The target is the transcription regulator PadR N-terminal domain-containing protein from Chloroflexota.

Target sequence: MPRHKRGWSIEGGHRREKRRTPLTVALVEPALLFLINKKERHGYALITALKELGITSIHPSVVYRTLRHMEALGWIDSEWDTENVQGPPRKVFKLSEQGKAAHQTWQEELAKAQKSIHILLEPASEK

Starting binder sequence: DSAMVERFEKLISEIDYLAGLFDAVKSAMSEEERREVDRLFDEIMRLVAEIKRLLESGGSEREIRRLFIELNEALSRASKLVYRARARA

Predicted structure:
Amino acid sequence: MPRHKRGWSIEGGHRREKRRTPLTVALVEPALLFLINKKERHGYALITALKELGITSIHPSVVYRTLRHMEALGWIDSEWDTENVQGPPRKVFKLSEQGKAAHQTWQEELAKAQKSIHILLEPASEK
Amino acid sequence: DSAMVERFEKLISEIDYLAGLFDAVKSAMSEEERREVDRLFDEIMRLVAEIKRLLESGGSEREIRRLFIELNEALSRASKLVYRARARA
């Protein structure tokens, strides 16, 4: 049985959930930028590649919503790949120049997060 | 209308996901099922192109809504076949 609204409704709809942004969900955008920067990819292939990076349990709707947001920001472009004459065309996502800049910014933020995570995993210390 | 454009973009995402899933589950489908899904995707892509053209040209809202109905029907038919095949896989 599909639970599409249940997957994040969340709560029976009553709580403004502090769990709506788990760590894995927060990594979806930078992971998508990373993957598309490596090469152009179809949307379904991006979902598979996220799992291979260890970003699992992400519903396809979250991935596609993130892609639409990145496209609205001008970070990626999409076009239908029509080379396959015997199957449905698939959307190919490409990184724009603005997207390359966003990818670089995310790399810097991830490096900061890595340092913070290291501190959080060790006993507290001064500065 | 920004709401209509937003609905269209969500449908595009659903279509793209279904196309990828179709490729992933083709081996669990009969030749007849594969041909029917191929036919439905041809119709879907025609409808997508027409809706896009009307949205870009400021075309009739009534005609765009009619095309959305046709698109949702074709997508529903294709989805049933593809998700059944996924259940077998």
């Amino acid at each position: 049985m599909p639970r599409h609204k249940r997957g994040w409704s969340i709560e029976g709809g009553h709580r403004r959930e502090k769990r709506r942004t788990p760590l894995t969900v927060a990594l979806v955008e930078p992971a998508l930028l990373f993957l598309i920067n490596k090469k152009e990819r179809h949307g379904y292939a991006l979902i598979t590649a996220l799992k291979e990076l260890g970003i699992t349990s992400i519903h396809p709707s979250v991935v596609y919503r993130t892609l639409r947001h990145m496209e609205a920001l001008g970070w990626i472009d999409s076009e239908w790949d029509t080379e396959n004459v015997q199957g449905p065309p698939r959307k190919v996502f490409k990184l724009s120049e603005q997207g390359k800049a966003a990818h670089q910014t995310w790399q810097e933020e991830l490096a900061k997060a890595q340092k913070s995570i290291h501190i959080l995993l060790e006993p507290a210390s001064e500065k | 209308d920004s709401a209509m454009v937003e609905r269209f973009e969500k449908l595009i995402s659903e279509i793209d996901y279904l196309a990828g899933l179709f490729d992933a589950v083709k081996s669990a489908m009969s030749e007849e099922e594969r041909r029917e899904v191929d036919r439905l995707f041809d119709e879907i892509m025609r409808l997508v192109a027409e809706i896009k053209r009307l949205l870009e040209s400021g075309g009739s809202e009534r005609e765009i809504r009619r095309l959305f109905i046709e698109l949702n029907e074709a997508l529903s038919r294709a989805s049933k076949l593809v998700y059944r095949a996924r259940a077998r896989a």

Every structure and binding outcome described here is computed rather than measured.

## Variant 1: E9I+I15V

By the model, E9I+I15V is far less likely to bind than the starting design, which serves as the first reference. In binder helix 1, Glu9 and Ile15 only graze target Arg68 and Trp80, respectively, whereas Ile9 and Val15 pack against them. The added packing does not explain the decline, though losing a negative charge near Arg68 may contribute.

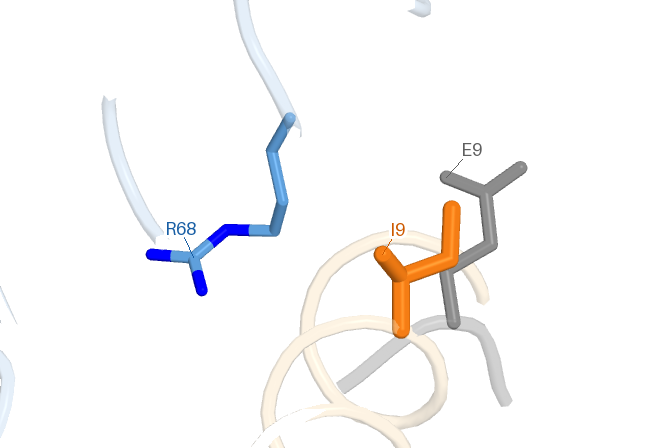
E9I beside target Arg68, with the old side chain gray, the new one orange and the target blue. Each close-up shows one of several predicted models, with close polar atoms joined by dashes; only those that persist from model to model count as bonds in the text.

## Variant 2: E9D+Y17I

E9D+Y17I makes predicted binding much less likely. In the reference, binder Tyr17 in helix 1 lies against target Tyr44, Ile47, Pro60 and Tyr64. The variant cannot be placed reliably, perhaps because isoleucine cannot cover this patch as an aromatic ring does, although the shortening of binder Glu9 may also matter.

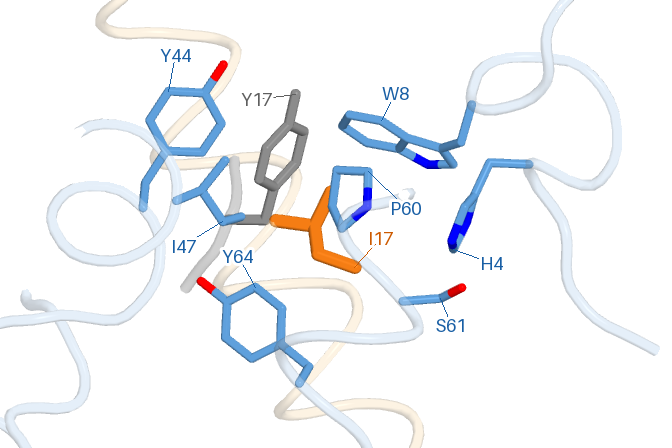
Y17I among target residues including Tyr44, Ile47, Pro60 and Tyr64.

## Variant 3: E9P+A19N

The model rates E9P+A19N less likely to bind. Binder Asn19 keeps alanine's contact with target Pro88 and adds a hydrogen bond to its backbone, while position 9 still only brushes target Arg68. Proline tends to disrupt helices, a cost that could outweigh the new bond.

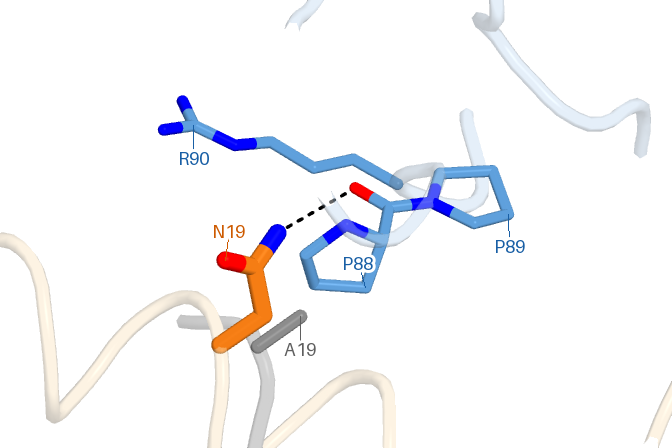
A19N next to target Pro88, Pro89 and Arg90.

## Variant 4: E9K+F22L

With E9K+F22L, the design is far less likely to bind in the model. No dependable pose emerges. Lysine reverses the charge near target Arg68, and leucine removes the helix 1 ring that rested on target Pro88, so either mutation could be responsible.

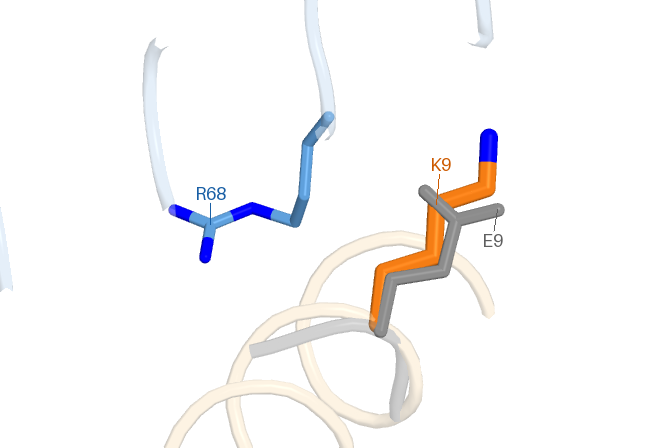
E9K near target Arg68, with the variant laid onto the reference pose.

## Variant 5: S79T

S79T leaves the modelled likelihood of binding about the same. Neither serine nor threonine at this site in binder helix 3 makes a lasting target contact. The starting design remains the reference.

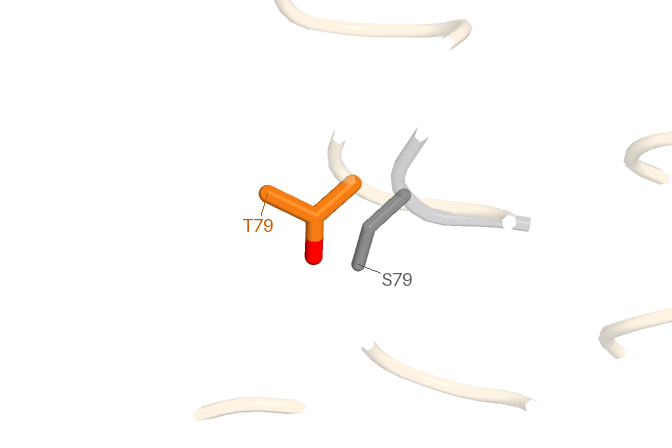
S79T, with no target residue near enough to draw.

## Variant 6: Y17F+A19Q

Y17F+A19Q is predicted to be less likely to bind. Binder Phe17 keeps tyrosine's packing partners and gains a hydrogen bond from its backbone to target Tyr64. Binder Gln19 still packs against target Pro88, now also bonding to its backbone and reaching target Arg90.

The pose shifts, however. Binder Glu9 gains a salt bridge to target Lys91, binder Asp16 trades its hold on Lys91 for hydrogen bonds with target Tyr44 and Arg90, and binder Ala24 leaves Tyr44. The new contacts apparently do not make up for those displaced.

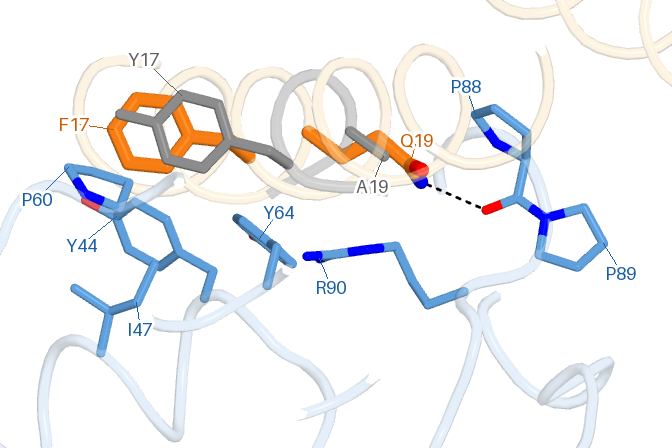
Y17F+A19Q with target residues including Tyr44, Tyr64, Pro88 and Arg90.

## Variant 7: G20Y

Binding becomes far less likely with G20Y, according to the model. Binder Gly20 in helix 1 lightly touches target Tyr44 and Arg90, and the variant has no reliable placement. A bulky ring probably lacks room where the helix runs so close to the target.

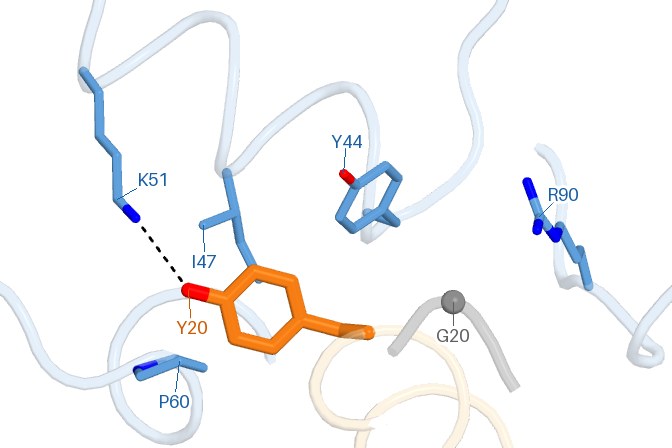
G20Y amid target Tyr44, Ile47, Lys51, Pro60 and Arg90.

## Variant 8: M45F

The model finds M45F far more likely to bind. In binder helix 2, both methionine and phenylalanine pack against target Trp80 and Pro89. Since the partners are unchanged, the gain plausibly comes from fit: a flat, rigid ring suits tryptophan and proline surfaces and has less flexibility to lose. This variant becomes the reference.

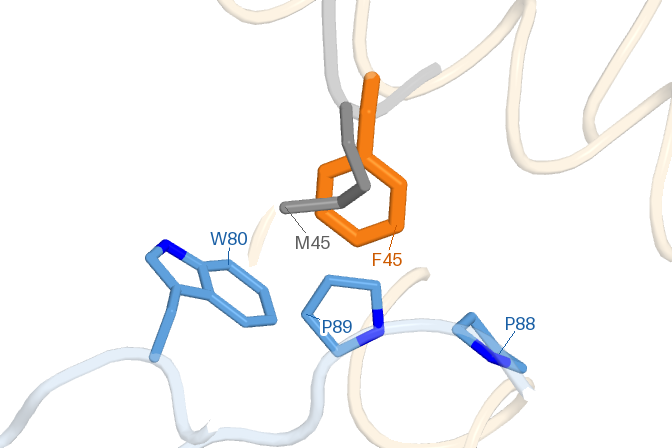
M45F beside target Trp80, Pro88 and Pro89.

## Variant 9: S13F+D16W

S13F+D16W is much less likely to bind than the new reference, by the model. In helix 1, binder Ser13 touches target Tyr64 and hydrogen-bonds to Arg68. Binder Asp16 packs against target Tyr64, Trp80 and Lys91, bonding to Tyr64 and the Lys91 backbone. The variant yields no trustworthy pose, suggesting that large aromatic groups crowd this polar network.

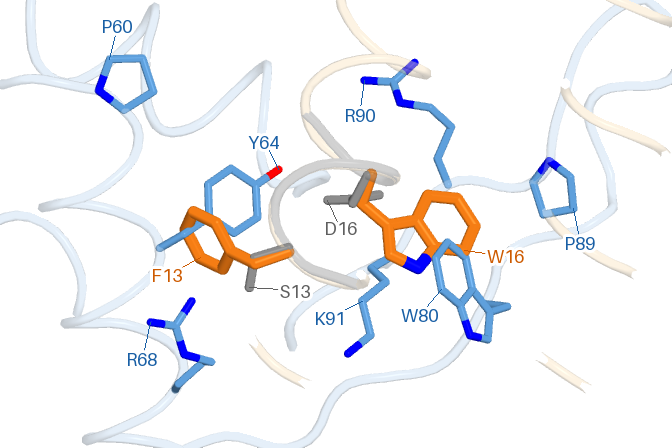
S13F+D16W laid onto the reference pose, near target residues including Tyr64, Arg68, Trp80 and Lys91.

## Variant 10: S13T+G20A

For S13T+G20A, predicted binding is far less likely. The model cannot place the variant with confidence. Each mutation adds only a methyl group, at position 13 near target Tyr64 and Arg68 and at position 20 near target Tyr44 and Arg90. Crowding at position 20 would agree with G20Y, but the effects are not separated here.

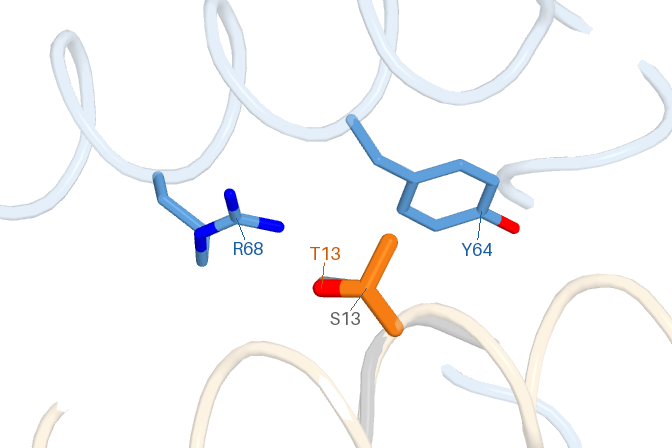
S13T near target Tyr64 and Arg68, with the variant laid onto the reference pose.

## Variant 11: F45M+S60P

F45M+S60P comes out far less likely to bind in the prediction. Binder Met45 still meets target Trp80 and Pro89, but binder Asp16 loses its packing against Trp80. Position 60, in a binder loop, has no stable target contact before or after. Undoing M45F is the likely cause, though the proline may add a cost.

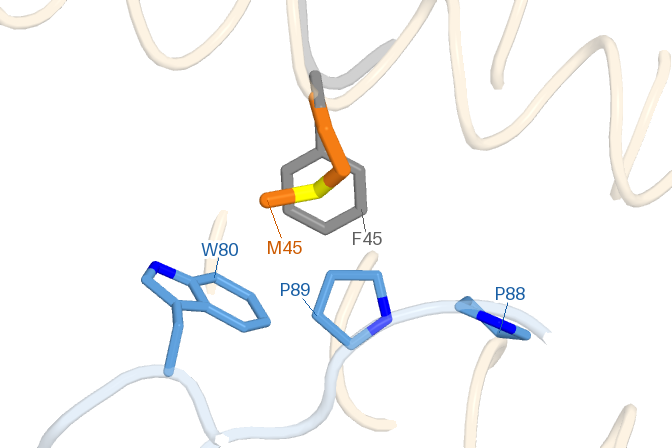
F45M beside target Trp80, Pro88 and Pro89.

## Variant 12: Y17V

Y17V makes the design much less likely to bind, by the model. With valine replacing the ring that spanned target Tyr44, Ile47, Pro60 and Tyr64, no reliable complex is predicted. This single mutation supports the inference from variant 2 that a small branched side chain cannot fill the site.

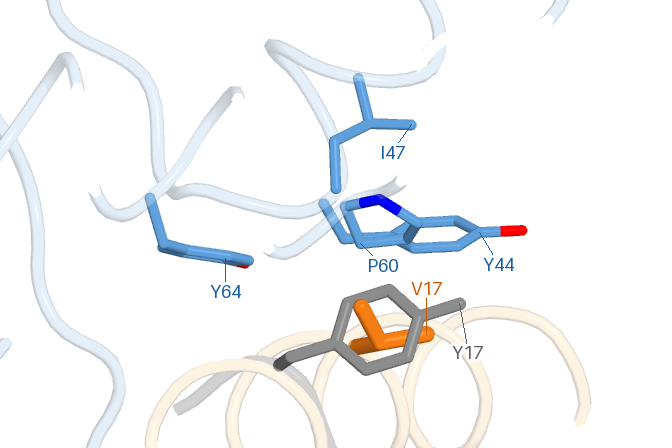
Y17V facing target Tyr44, Ile47, Pro60 and Tyr64.

## Variant 13: I12V+S13D

By the model, I12V+S13D is more likely to bind. Binder Val12 keeps isoleucine's contact with target Trp80 but not with Lys91. Binder Asp13 stays against target Tyr64 and replaces serine's hydrogen bond to target Arg68 with a salt bridge. Binder Glu9 now also packs and pairs with Arg68, and binder Glu14 gains packing against target Arg6.

Better charge pairing is a plausible reason, although neither mutation is tested alone. Both join M45F in the reference.

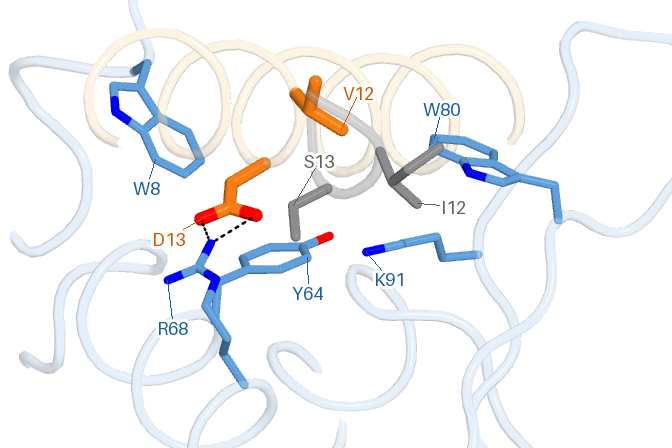
I12V+S13D with target Trp8, Tyr64, Arg68, Trp80 and Lys91.

## Variant 14: N72D

N72D is about as likely to bind as the reference in the model. Asn72, in binder helix 3, hydrogen-bonds to target Arg6. The variant adopts a different pose, in which Asp72 forms salt bridges with target Arg68 and Lys91 and lies against Trp80 and Lys91. This arrangement brings no predicted advantage, and the mutation is not kept.

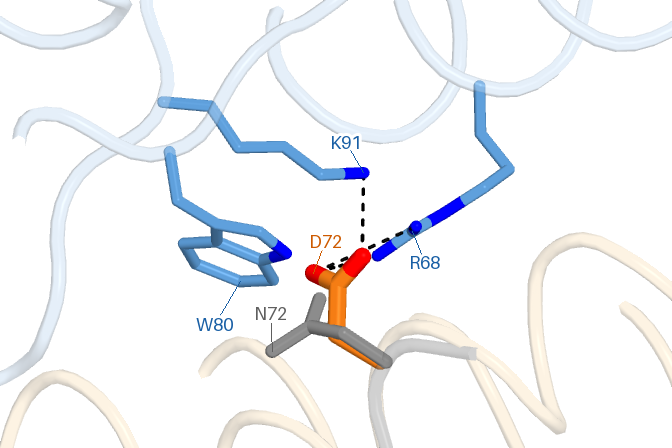
N72D with target Arg68, Trp80 and Lys91, the reference binder laid onto the new pose.

## Variant 15: E14W+S79T

The prediction makes E14W+S79T less likely to bind. Binder Glu14 packs against target Arg6 and Trp8 and forms a salt bridge with Arg6, whereas tryptophan merely skims target His59. Binder Ser79 touches Arg6 in this reference, a contact threonine gives up. Binder Tyr17 also loses target Trp8 and Glu11, so the pair seems to loosen the contact with the target's N-terminal segment.

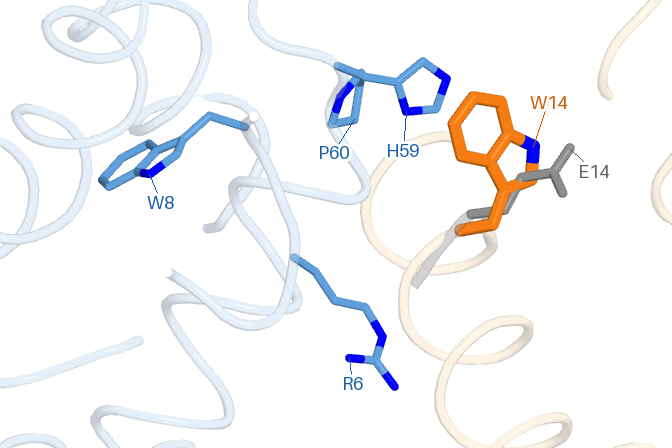
E14W among target Arg6, Trp8, His59 and Pro60.

## Variant 16: F22Y

With F22Y, modelled binding is far less likely. Either ring packs against target Pro88, but packing is lost between binder Glu14 and target Arg6 and between binder Tyr83 and target Glu11. The added hydroxyl may be poorly accommodated, but the local contacts do not explain so large a drop.

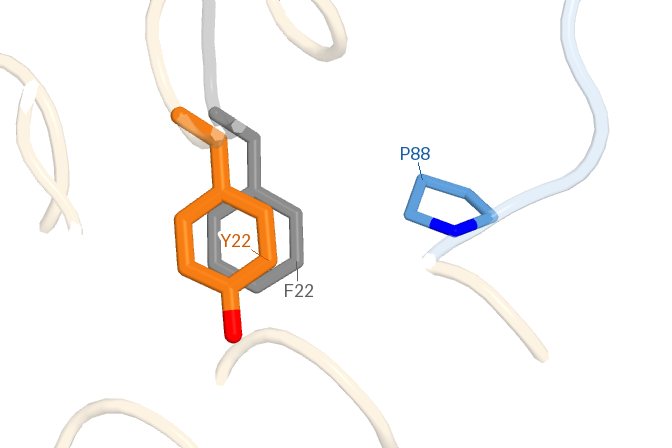
F22Y beside target Pro88.

## Variant 17: N72D+Y83E

The model judges N72D+Y83E much less likely to bind. Binder Asp72 forms a salt bridge and a backbone hydrogen bond with target Arg6. Further along helix 3, Glu83 loses tyrosine's packing against target Gly7 and Glu11 and its hydrogen bond to Glu11. Binder Tyr17 also parts from Glu11, and binder Glu14 stops packing against Arg6. Since N72D alone is neutral, Y83E is the likelier cause, perhaps through loss of the ring and repulsion from Glu11.

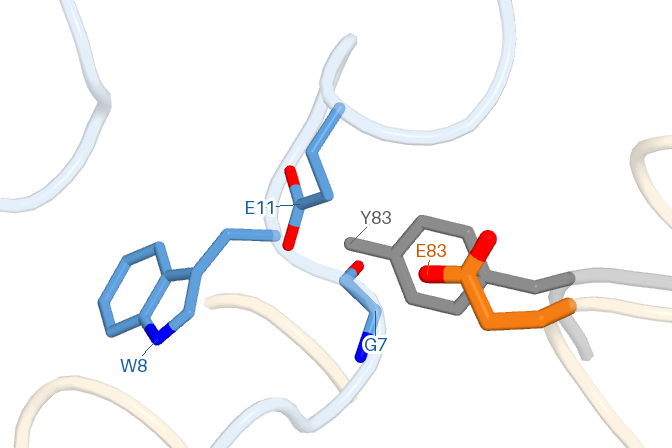
Y83E near target Gly7, Trp8 and Glu11.

## Variant 18: E9N+S79T

E9N+S79T is predicted to be far less likely to bind. Shorter and uncharged, binder Asn9 gives up the salt bridge to target Arg68 and hardly reaches it. Binder positions 14 and 79 lose their packing against target Arg6, and binder Tyr17 loses target Glu11. The missing charge pair probably contributes to the decline.

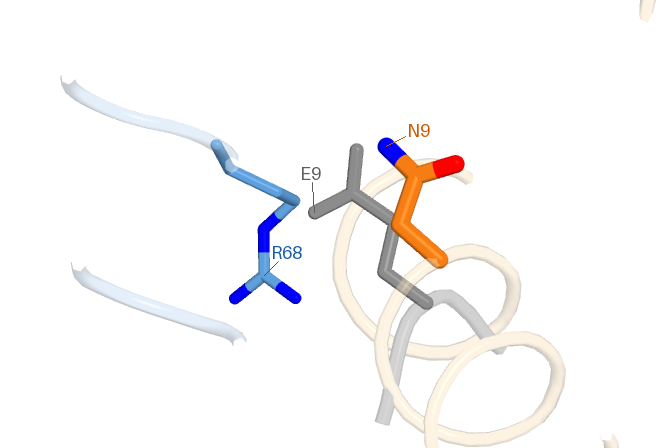
E9N beside target Arg68.

## Variant 19: S79T

On the current reference, S79T alone is less likely to bind, by the model. Binder Ser79 rests against target Arg6, while threonine only grazes target Gly7. Binder Asp16 loses target Trp80, and binder Tyr17 loses target Glu11. A mutation that is neutral in variant 5 thus carries a cost here, presumably because the site now contacts the target. It could account for the decline in variant 15, while the steeper fall in variant 18 points to an added cost from E9N.

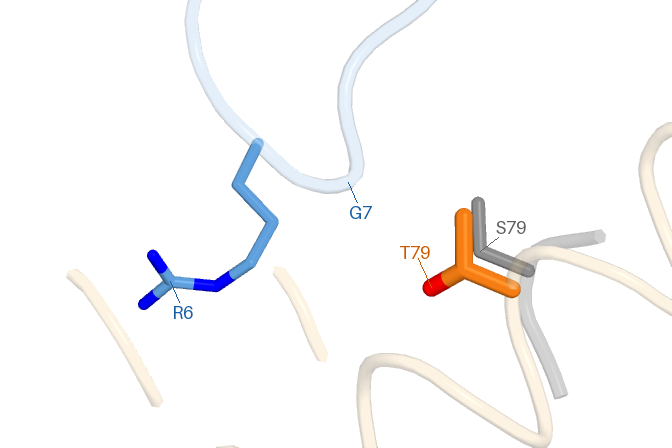
S79T near target Arg6 and Gly7.

## What the predictions favor

The best design is variant 13, which carries I12V+S13D+M45F and is far more likely to bind than the starting design, by the model.

Final binder sequence: DSAMVERFEKLVDEIDYLAGLFDAVKSAMSEEERREVDRLFDEIFRLVAEIKRLLESGGSEREIRRLFIELNEALSRASKLVYRARARA

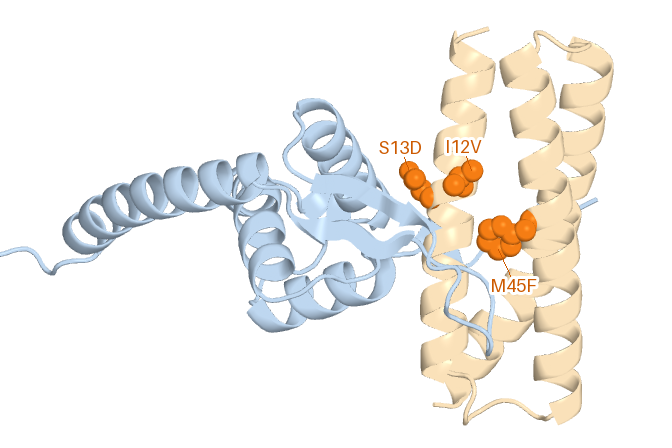
The final complex, with the target pale blue, the binder pale orange and the side chains changed by I12V+S13D+M45F as orange spheres.

The predictions favor aromatic side chains on the target's hydrophobic patches. Binder Tyr17 covers target Tyr44, Ile47, Pro60 and Tyr64, with binder Leu21 and Ala24 also against Tyr44. Binder Phe22 and Phe41 meet target Pro88, and binder Phe45, the clearest single gain, lies on target Trp80 and Pro89.

They also favor acidic residues along helix 1: binder Glu9 and Asp13 for target Arg68, Glu14 for target Arg6, Asp23 for target Arg90, and Asp16 for hydrogen bonds to target Tyr64 and the Lys91 backbone. On helix 3, small polar Asn72, Ser76 and Ser79 meet target Arg6, while binder Tyr83 and Arg86 engage target Glu11.

Single mutations argue against valine at binder position 17, tyrosine at 20 or 22, and threonine at 79 once that site touches the target. Paired mutations suggest, less firmly, keeping Glu9, Ala19, Gly20 and Tyr83 and avoiding bulky rings at 13 and 16. An added hydrogen bond or salt bridge does not by itself make predicted binding more likely, particularly when established contacts are lost.